The starting design is a 66-residue minibinder whose two helices lie against a DUF192 domain-containing protein from Anaerolineae.

Target sequence: MNPMSIVEIKNLSRPLHQPLQVAYCKDFGCKLRGLTFRRALAMDEGLLMDNLRESKLDSAIHMMGVFFDLGIIWLGEDLKVIDRQFARRWLSILSPSRPARYILEVHPDRLGEFEIGHEISY

Starting binder: RREEIRREIEESRENSERLREGYRRQMEKIGGDPSNPVEQLMVFIRYAVKHIVNQRRLAELEAELA

Backbone model:
């Protein structure tokens, strides 16, 4: 529960410019906390939230208590990118354009490495 | 189509009931324990955000029917 596994994100459609290793999060507690109250996020870290099923409503995110901007990438059950959006610290409340299973949160400068339809592995 | 829109409206209203029940269940798990005020706030915020997103969708669907 408290220890989260780290997984390496690969973009099978376009090689990433640098490694991306994110915490894998599927329980309620880690999804509730997300990246809140954290001081910073490096270019090579992030969070992969897994809803365990496709859902539009469960894939909504908010930035309350998040001290830095994020890049948000939603993935389907098939691990293809459904949507990507910039999230402004404190202010954003976002949802994907279609139901998603995974929410990948990264440094905003990594957002350009993902396009709708790209196939992701972890 | 109007039939598809009506079906999505019904789904959105069912989501409201699911959200209310989910919030109640999660608040029950953490109890009314005063030692957990941050966790209570975070649970409230989580369900408030989902409610906002659901209401935005409902408003869009109702506008398309008008």
């Amino acid at each position: 529960m408290n220890p989260m596994s780290i997984v390496e994100i690969k973009n099978l459609s376009r090689p990433l410019h640098q490694p991306l290793q994110v915490a894998y999060c599927k329980d309620f507690g880690c999804k509730l906390r997300g990246l809140t109250f954290r001081r910073a996020l490096a270019m090579d870290e992030g969070l992969l939230m897994d809803n365990l099923r496709e859902s539009k409503l469960d894939s909504a995110i908010h930035m309350m208590g998040v001290f830095f901007d994020l890049g948000i990438i939603w993935l389907g059950e098939d691990l293809k990118v459904i949507d990507r959006q910039f999230a402004r610290r404190w202010l954003s409340i976002l949802s994907p354009s279609r139901p998603a299973r995974y929410i990948l949160e990264v440094h905003p400068d990594r957002l350009g490495e993902f396009e709708i339809g790209h196939e992701i592995s972890y | 189509r109007r039939e598809e829109i009506r079906r999505e409206i019904e789904e959105s209203r069912e989501n409201s009931e699911r959200l209310r029940e989910g919030y109640r269940r999660q608040m029950e798990k953490i109890g009314g324990d005063p030692s957990n005020p941050v966790e209570q706030l975070m649970v409230f915020i989580r369900y408030a955000v989902k409610h906002i997103v659901n209401q935005r969708r409902l408003a869009e669907l109702e506008a398309e029917l008008a």

Helix 2 makes most of the interface. Its M42, V43 and R46 cover the patch formed by target F28, L32 and R33. Binder I45 and V49 meet target loop residues H62, M64 and I93, while binder K50 and V53 sit against target L57, D58 and A60. From helix 1, N15 and L19 touch target L57, and Q26 touches target F28. All structures and effects described here are computed predictions, judged at the interface rather than measured.

What does R46F do, where the binder's arginine lies against target F28 and L32? Predicted affinity rises, and this mutant becomes the incumbent, the design on which further edits are made. The phenylalanine keeps both partners, and its ring probably suits this greasy patch better than a charged group. Elsewhere, binder Y47 reaches target F28, and the salt bridge to target D58 passes from binder K50 to binder R18, which also nears the like-charged target R53.

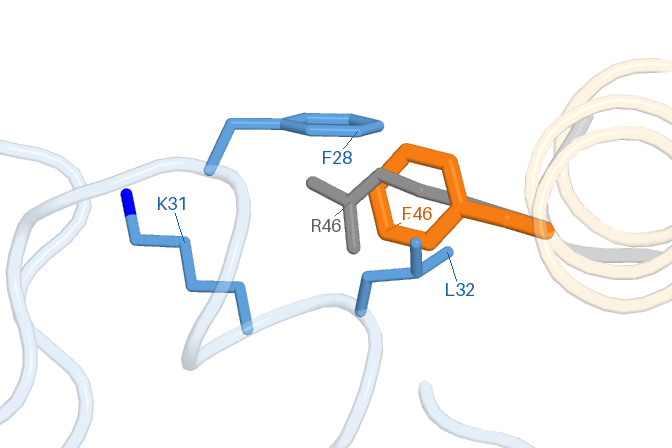
R46F beside target F28, K31 and L32, with the old side chain gray, the new one orange and target residues blue. Each close-up shows one of several predicted models, with close polar atoms joined by dashes; the discussion ignores those that don't recur across predictions.

How do Q26I, I45Y and K50A fare together? Binder Q26 touches target F28, I45 rests on target H62 and M64, and K50 hydrogen-bonds to the target backbone at L57, D58 and A60. Predicted binding is sharply reduced, and the mutant cannot be placed reliably. Losing the lysine's hydrogen bonds is a plausible cause, though either other edit could contribute.

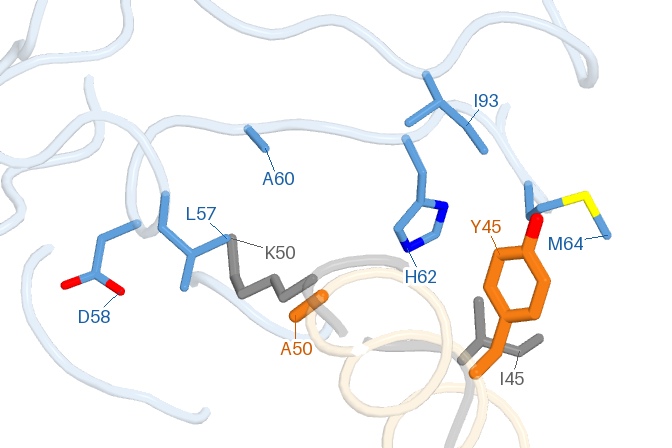
K50A and I45Y, laid onto the earlier pose, near target L57, D58, A60, H62 and M64.

What about N15D, V38I and V49A? Binder N15 meets target L57, V38 grazes target F37, and V49 contacts target H62 and I93. The mutant is predicted to bind better, and all three edits are kept. D15 stays on target L57, I38 has no steady partner, and A49 retains only target H62. Binder V53 gains target S95, and binder R56 hydrogen-bonds to the backbone of target I93. The smaller alanine may let the helix settle closer, but its share cannot be separated out.

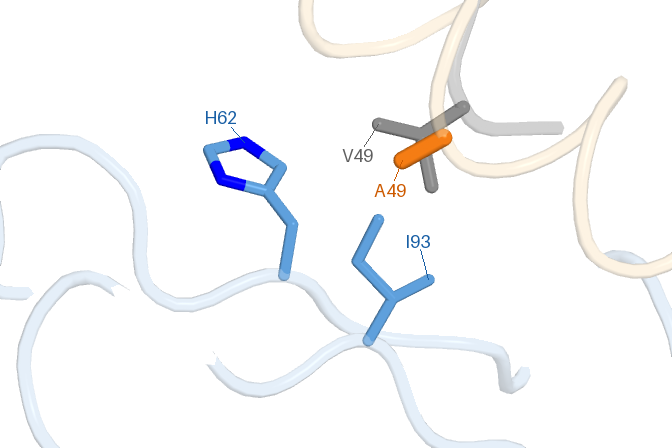
V49A beside target H62 and I93.

What follows from E39R, V43M and F46L? All three original residues touch target L32, E39 only lightly, and F46 also meets target F28. Predicted affinity falls steeply. R39 sits near the like-charged target R33, M43 shifts to target F28, and L46 keeps both partners. Binder K50 regains its salt bridge to target D58 but loses its backbone bonds to target D58 and A60, and binder V53 leaves target L57. Repulsion, the missing ring and the lost bonds may all matter.

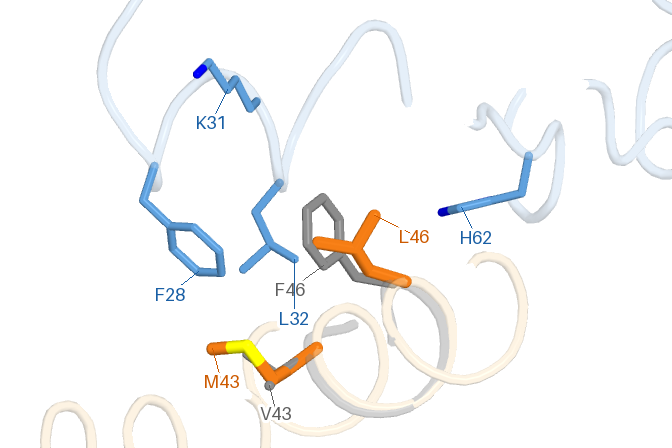
F46L and V43M among target F28, K31, L32 and H62.

And Y47E alone, at a tyrosine that leans on target F28? This mutant is predicted to bind far worse, with no dependable placement on the target. The likely reason is that a short, charged side chain cannot replace a ring against a nonpolar neighbour.

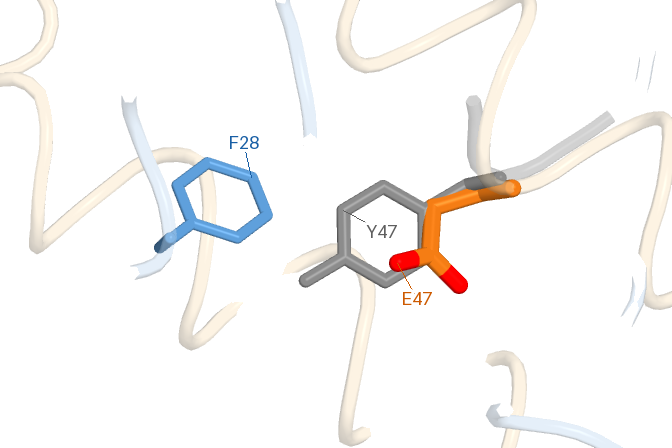
Y47E next to target F28.

What happens with P37L, R57M and E64A, none of whose original residues holds a steady target contact in the incumbent? Predicted binding is improved, and the three edits carry forward. Only M57 gains a partner, target K56. The arginine lay near that lysine in the starting design, so exchanging a like charge for neutral packing is a reasonable explanation, although the other edits may help indirectly.

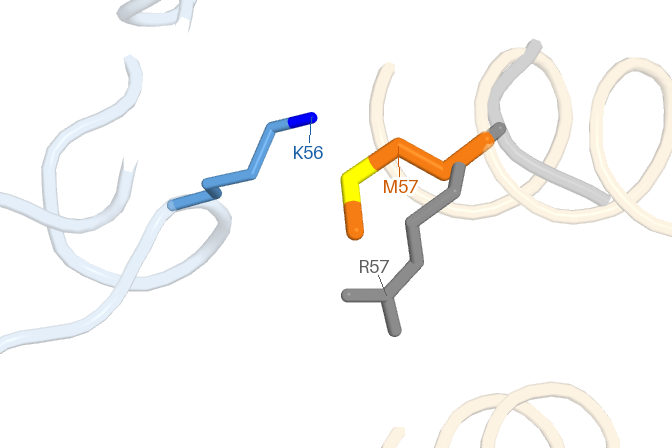
R57M next to target K56.

How does the incumbent respond to I45L, F46Y and K50F? Binder I45 touches target H62 and M64, F46 covers target F28 and L32, and K50 bonds to the backbone of target D58 and A60. Predicted affinity falls. L45 loses target H62, while Y46 keeps its neighbours. F50 lies against target L57, D58 and A60, but its ring cannot donate the lysine's hydrogen bonds, which may explain part of the loss.

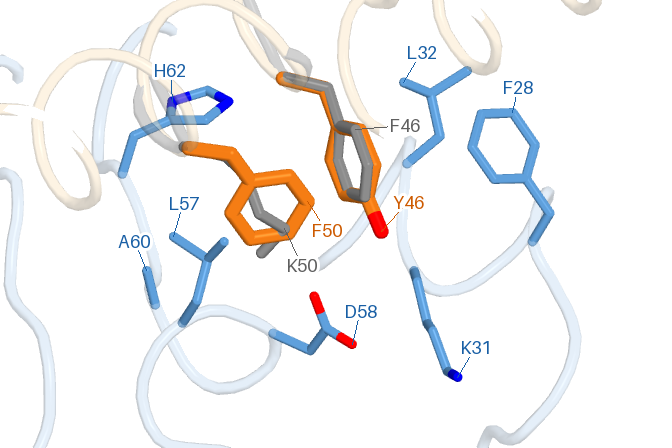
K50F and F46Y with target F28, L32, L57, D58 and A60.

Does D33S matter, at a binder loop residue with no lasting target contact? Predicted binding is essentially unchanged, and the edit is not kept. The serine is likewise clear of the target, presumably leaving the interface undisturbed.

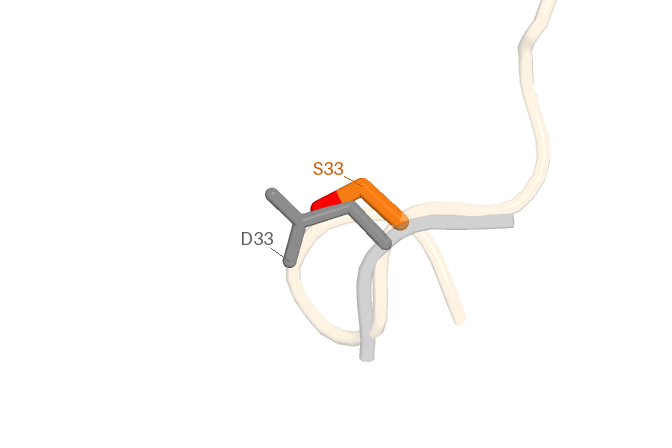
D33S, with no target residue near enough to draw.

What comes of D15R, Q26E and V53P? Binder D15 touches target L57, Q26 touches target F28, and V53 nestles among target L57, A60 and S95. Predicted binding is greatly reduced, and no trustworthy pose emerges. Proline lacks the backbone hydrogen that a helix needs and may distort helix 2, though the two charge changes are also suspects.

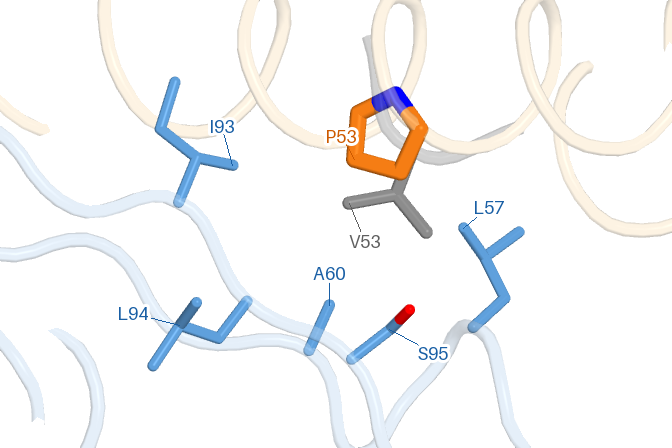
V53P, laid onto the earlier pose, near target L57, A60 and S95.

What is the effect of L19F, M42A and I45V? Binder L19 meets target L57, M42 spans target L32 and R33, and I45 sits on target H62 and M64. The mutant is predicted to bind worse. F19 and V45 keep their partners, but A42 no longer reaches target R33. Binder I52 and M57 gain contacts with target I93 and L57 respectively, which perhaps fail to make up for thinner packing at the two shortened side chains.

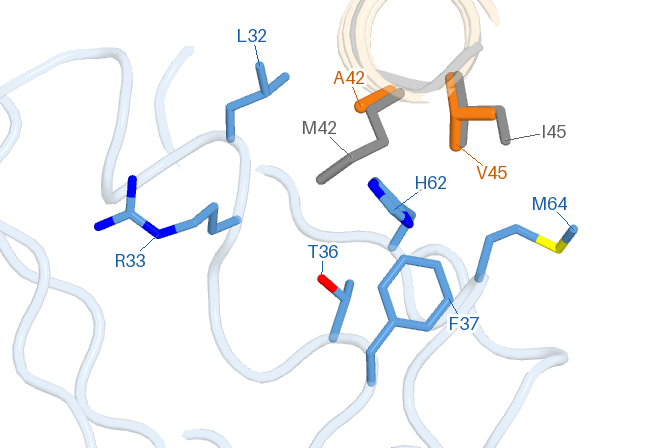
M42A and I45V facing target L32, R33, H62 and M64.

Where do Y47H, I52F and R56E lead? In the incumbent, Y47 just brushes target F28, I52 brushes target I93, and R56 hydrogen-bonds to the backbone of that same target residue. Predicted affinity falls a long way, leaving the binder's position uncertain. Glutamate cannot donate the arginine's bond, and the tyrosine has already proved sensitive to replacement, so there may be several causes.

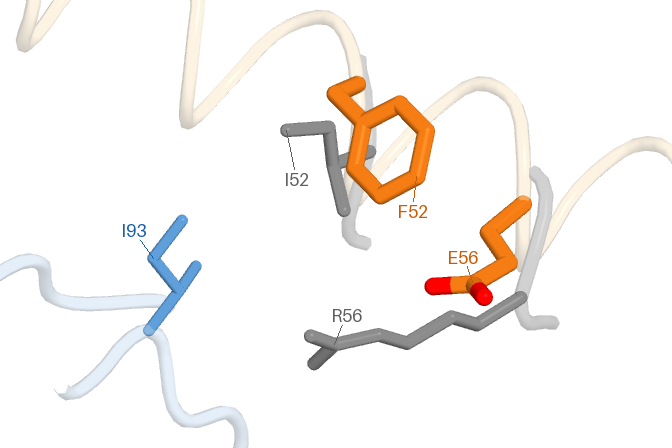
R56E and I52F beside target I93.

What do S12T, Q26H and E62L change? Of the original residues, only Q26 has a steady partner, target F28. Predicted binding is about the same, so the incumbent stays. Histidine keeps that contact and the other two positions remain off the interface, which probably explains the result.

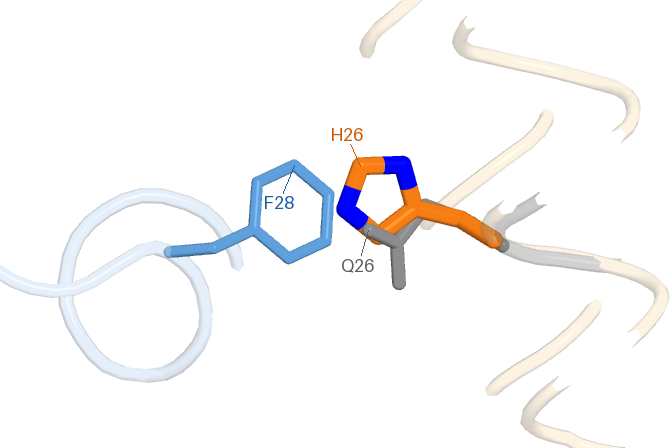
Q26H beside target F28.

How about L19F, K50Y and V53L? All three original residues touch target L57. K50 also bonds to the backbone of target D58 and A60, and V53 reaches target A60 and S95. The mutant is predicted to bind much worse and finds no convincing pose. Three larger side chains may crowd the target loop, and the lysine's bonds are removed as well.

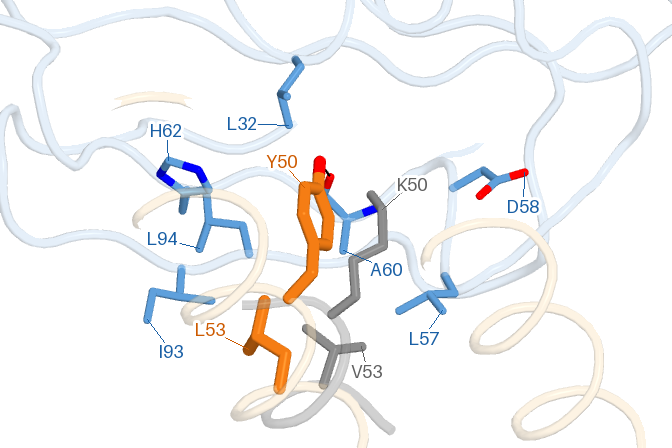
K50Y and V53L near target L57, D58, A60 and I93.

What does Q26H do by itself, where the glutamine rests on target F28? Predicted affinity holds roughly level, and the edit is set aside. Histidine makes the same contact, suggesting that either side chain serves here.

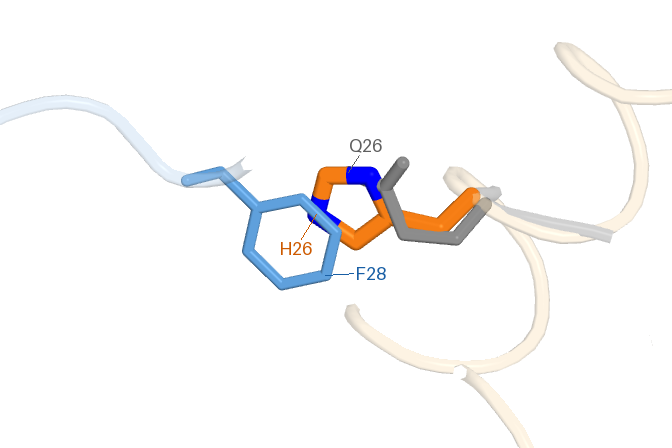
The single edit Q26H with target F28.

What results from V43L, F46W and R56K? Binder V43 touches target L32, F46 covers target F28 and L32, and R56 bonds to the backbone of target I93. Predicted binding is reduced. L43 moves to target F28, W46 keeps both partners, and the new lysine makes no steady contact. Binder M42 also loses target R33, and binder V53 loses target S95. Extra bulk may nudge the helix, while lysine may lack the arginine's reach.

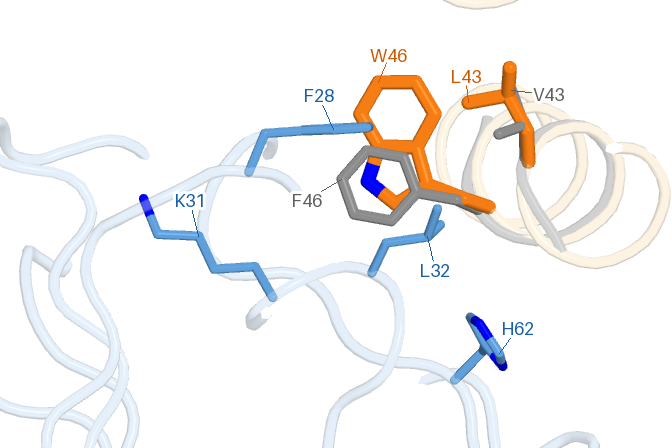
F46W and V43L among target F28, K31, L32 and H62.

Does E10A have an effect, at a helix 1 glutamate without a regular target partner? Predicted binding is practically unchanged, and the incumbent stands. Alanine makes no steady contact either, so this charge seems to contribute little.

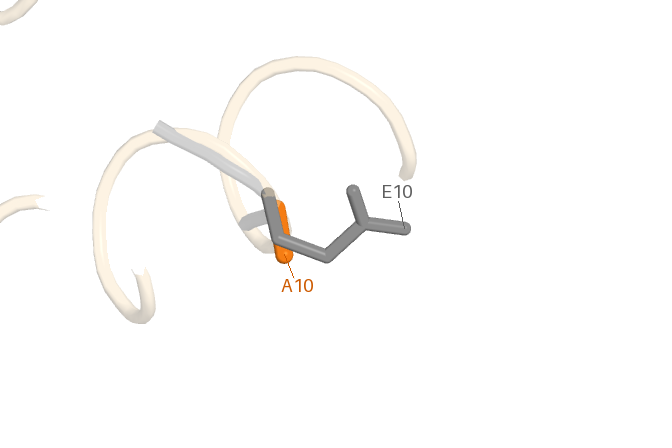
E10A, with no target residue close enough to show.

How do I45V, K50E and I52A play out? Binder I45 lies on target H62 and M64, K50 bonds to the backbone of target D58 and A60, and I52 skims target I93. Predicted affinity falls sharply. V45 keeps its partners and A52 loses touch, while E50 gives up the backbone bonds and brings a negative charge close to target D58. Binder R56 also loses its bond to target I93. Repulsion and the missing hydrogen bonds are the likeliest causes.

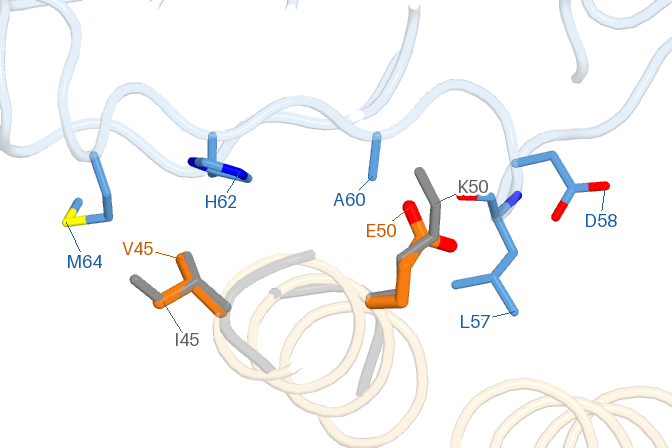
K50E and I45V with target L57, D58, A60, H62 and M64.

Which design comes out best? It is the one carrying N15D, P37L, V38I, R46F, V49A, R57M and E64A. It is predicted to bind far better than the start, and its interface is modelled with confidence.

Final binder: RREEIRREIEESREDSERLREGYRRQMEKIGGDPSNLIEQLMVFIFYAAKHIVNQRMLAELEAALA

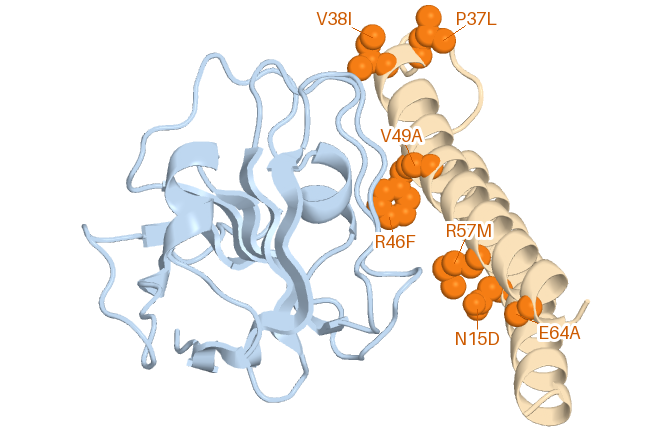
The final complex, with the target pale blue, the binder pale orange and side chains that differ from the start as orange spheres.

What does this target want from a binder? The predictions favor aromatic cover for the patch at target F28 and L32, with binder F46 and Y47 each supported by a single edit and flanked by nonpolar M42 and V43. Evidence from combined edits is less direct. It favors binder K50 and R56 as hydrogen-bond donors to the target's loop backbone, I45 and a small A49 against target H62, a compact V53 by target L57, and a neutral M57 beside target K56.

The predictions argue against charge at binder positions 46 and 47. More tentatively, they discourage acidic residues at binder positions 50 and 56, positive charge near target R33, proline within helix 2's contact stretch, and added bulk around target L57.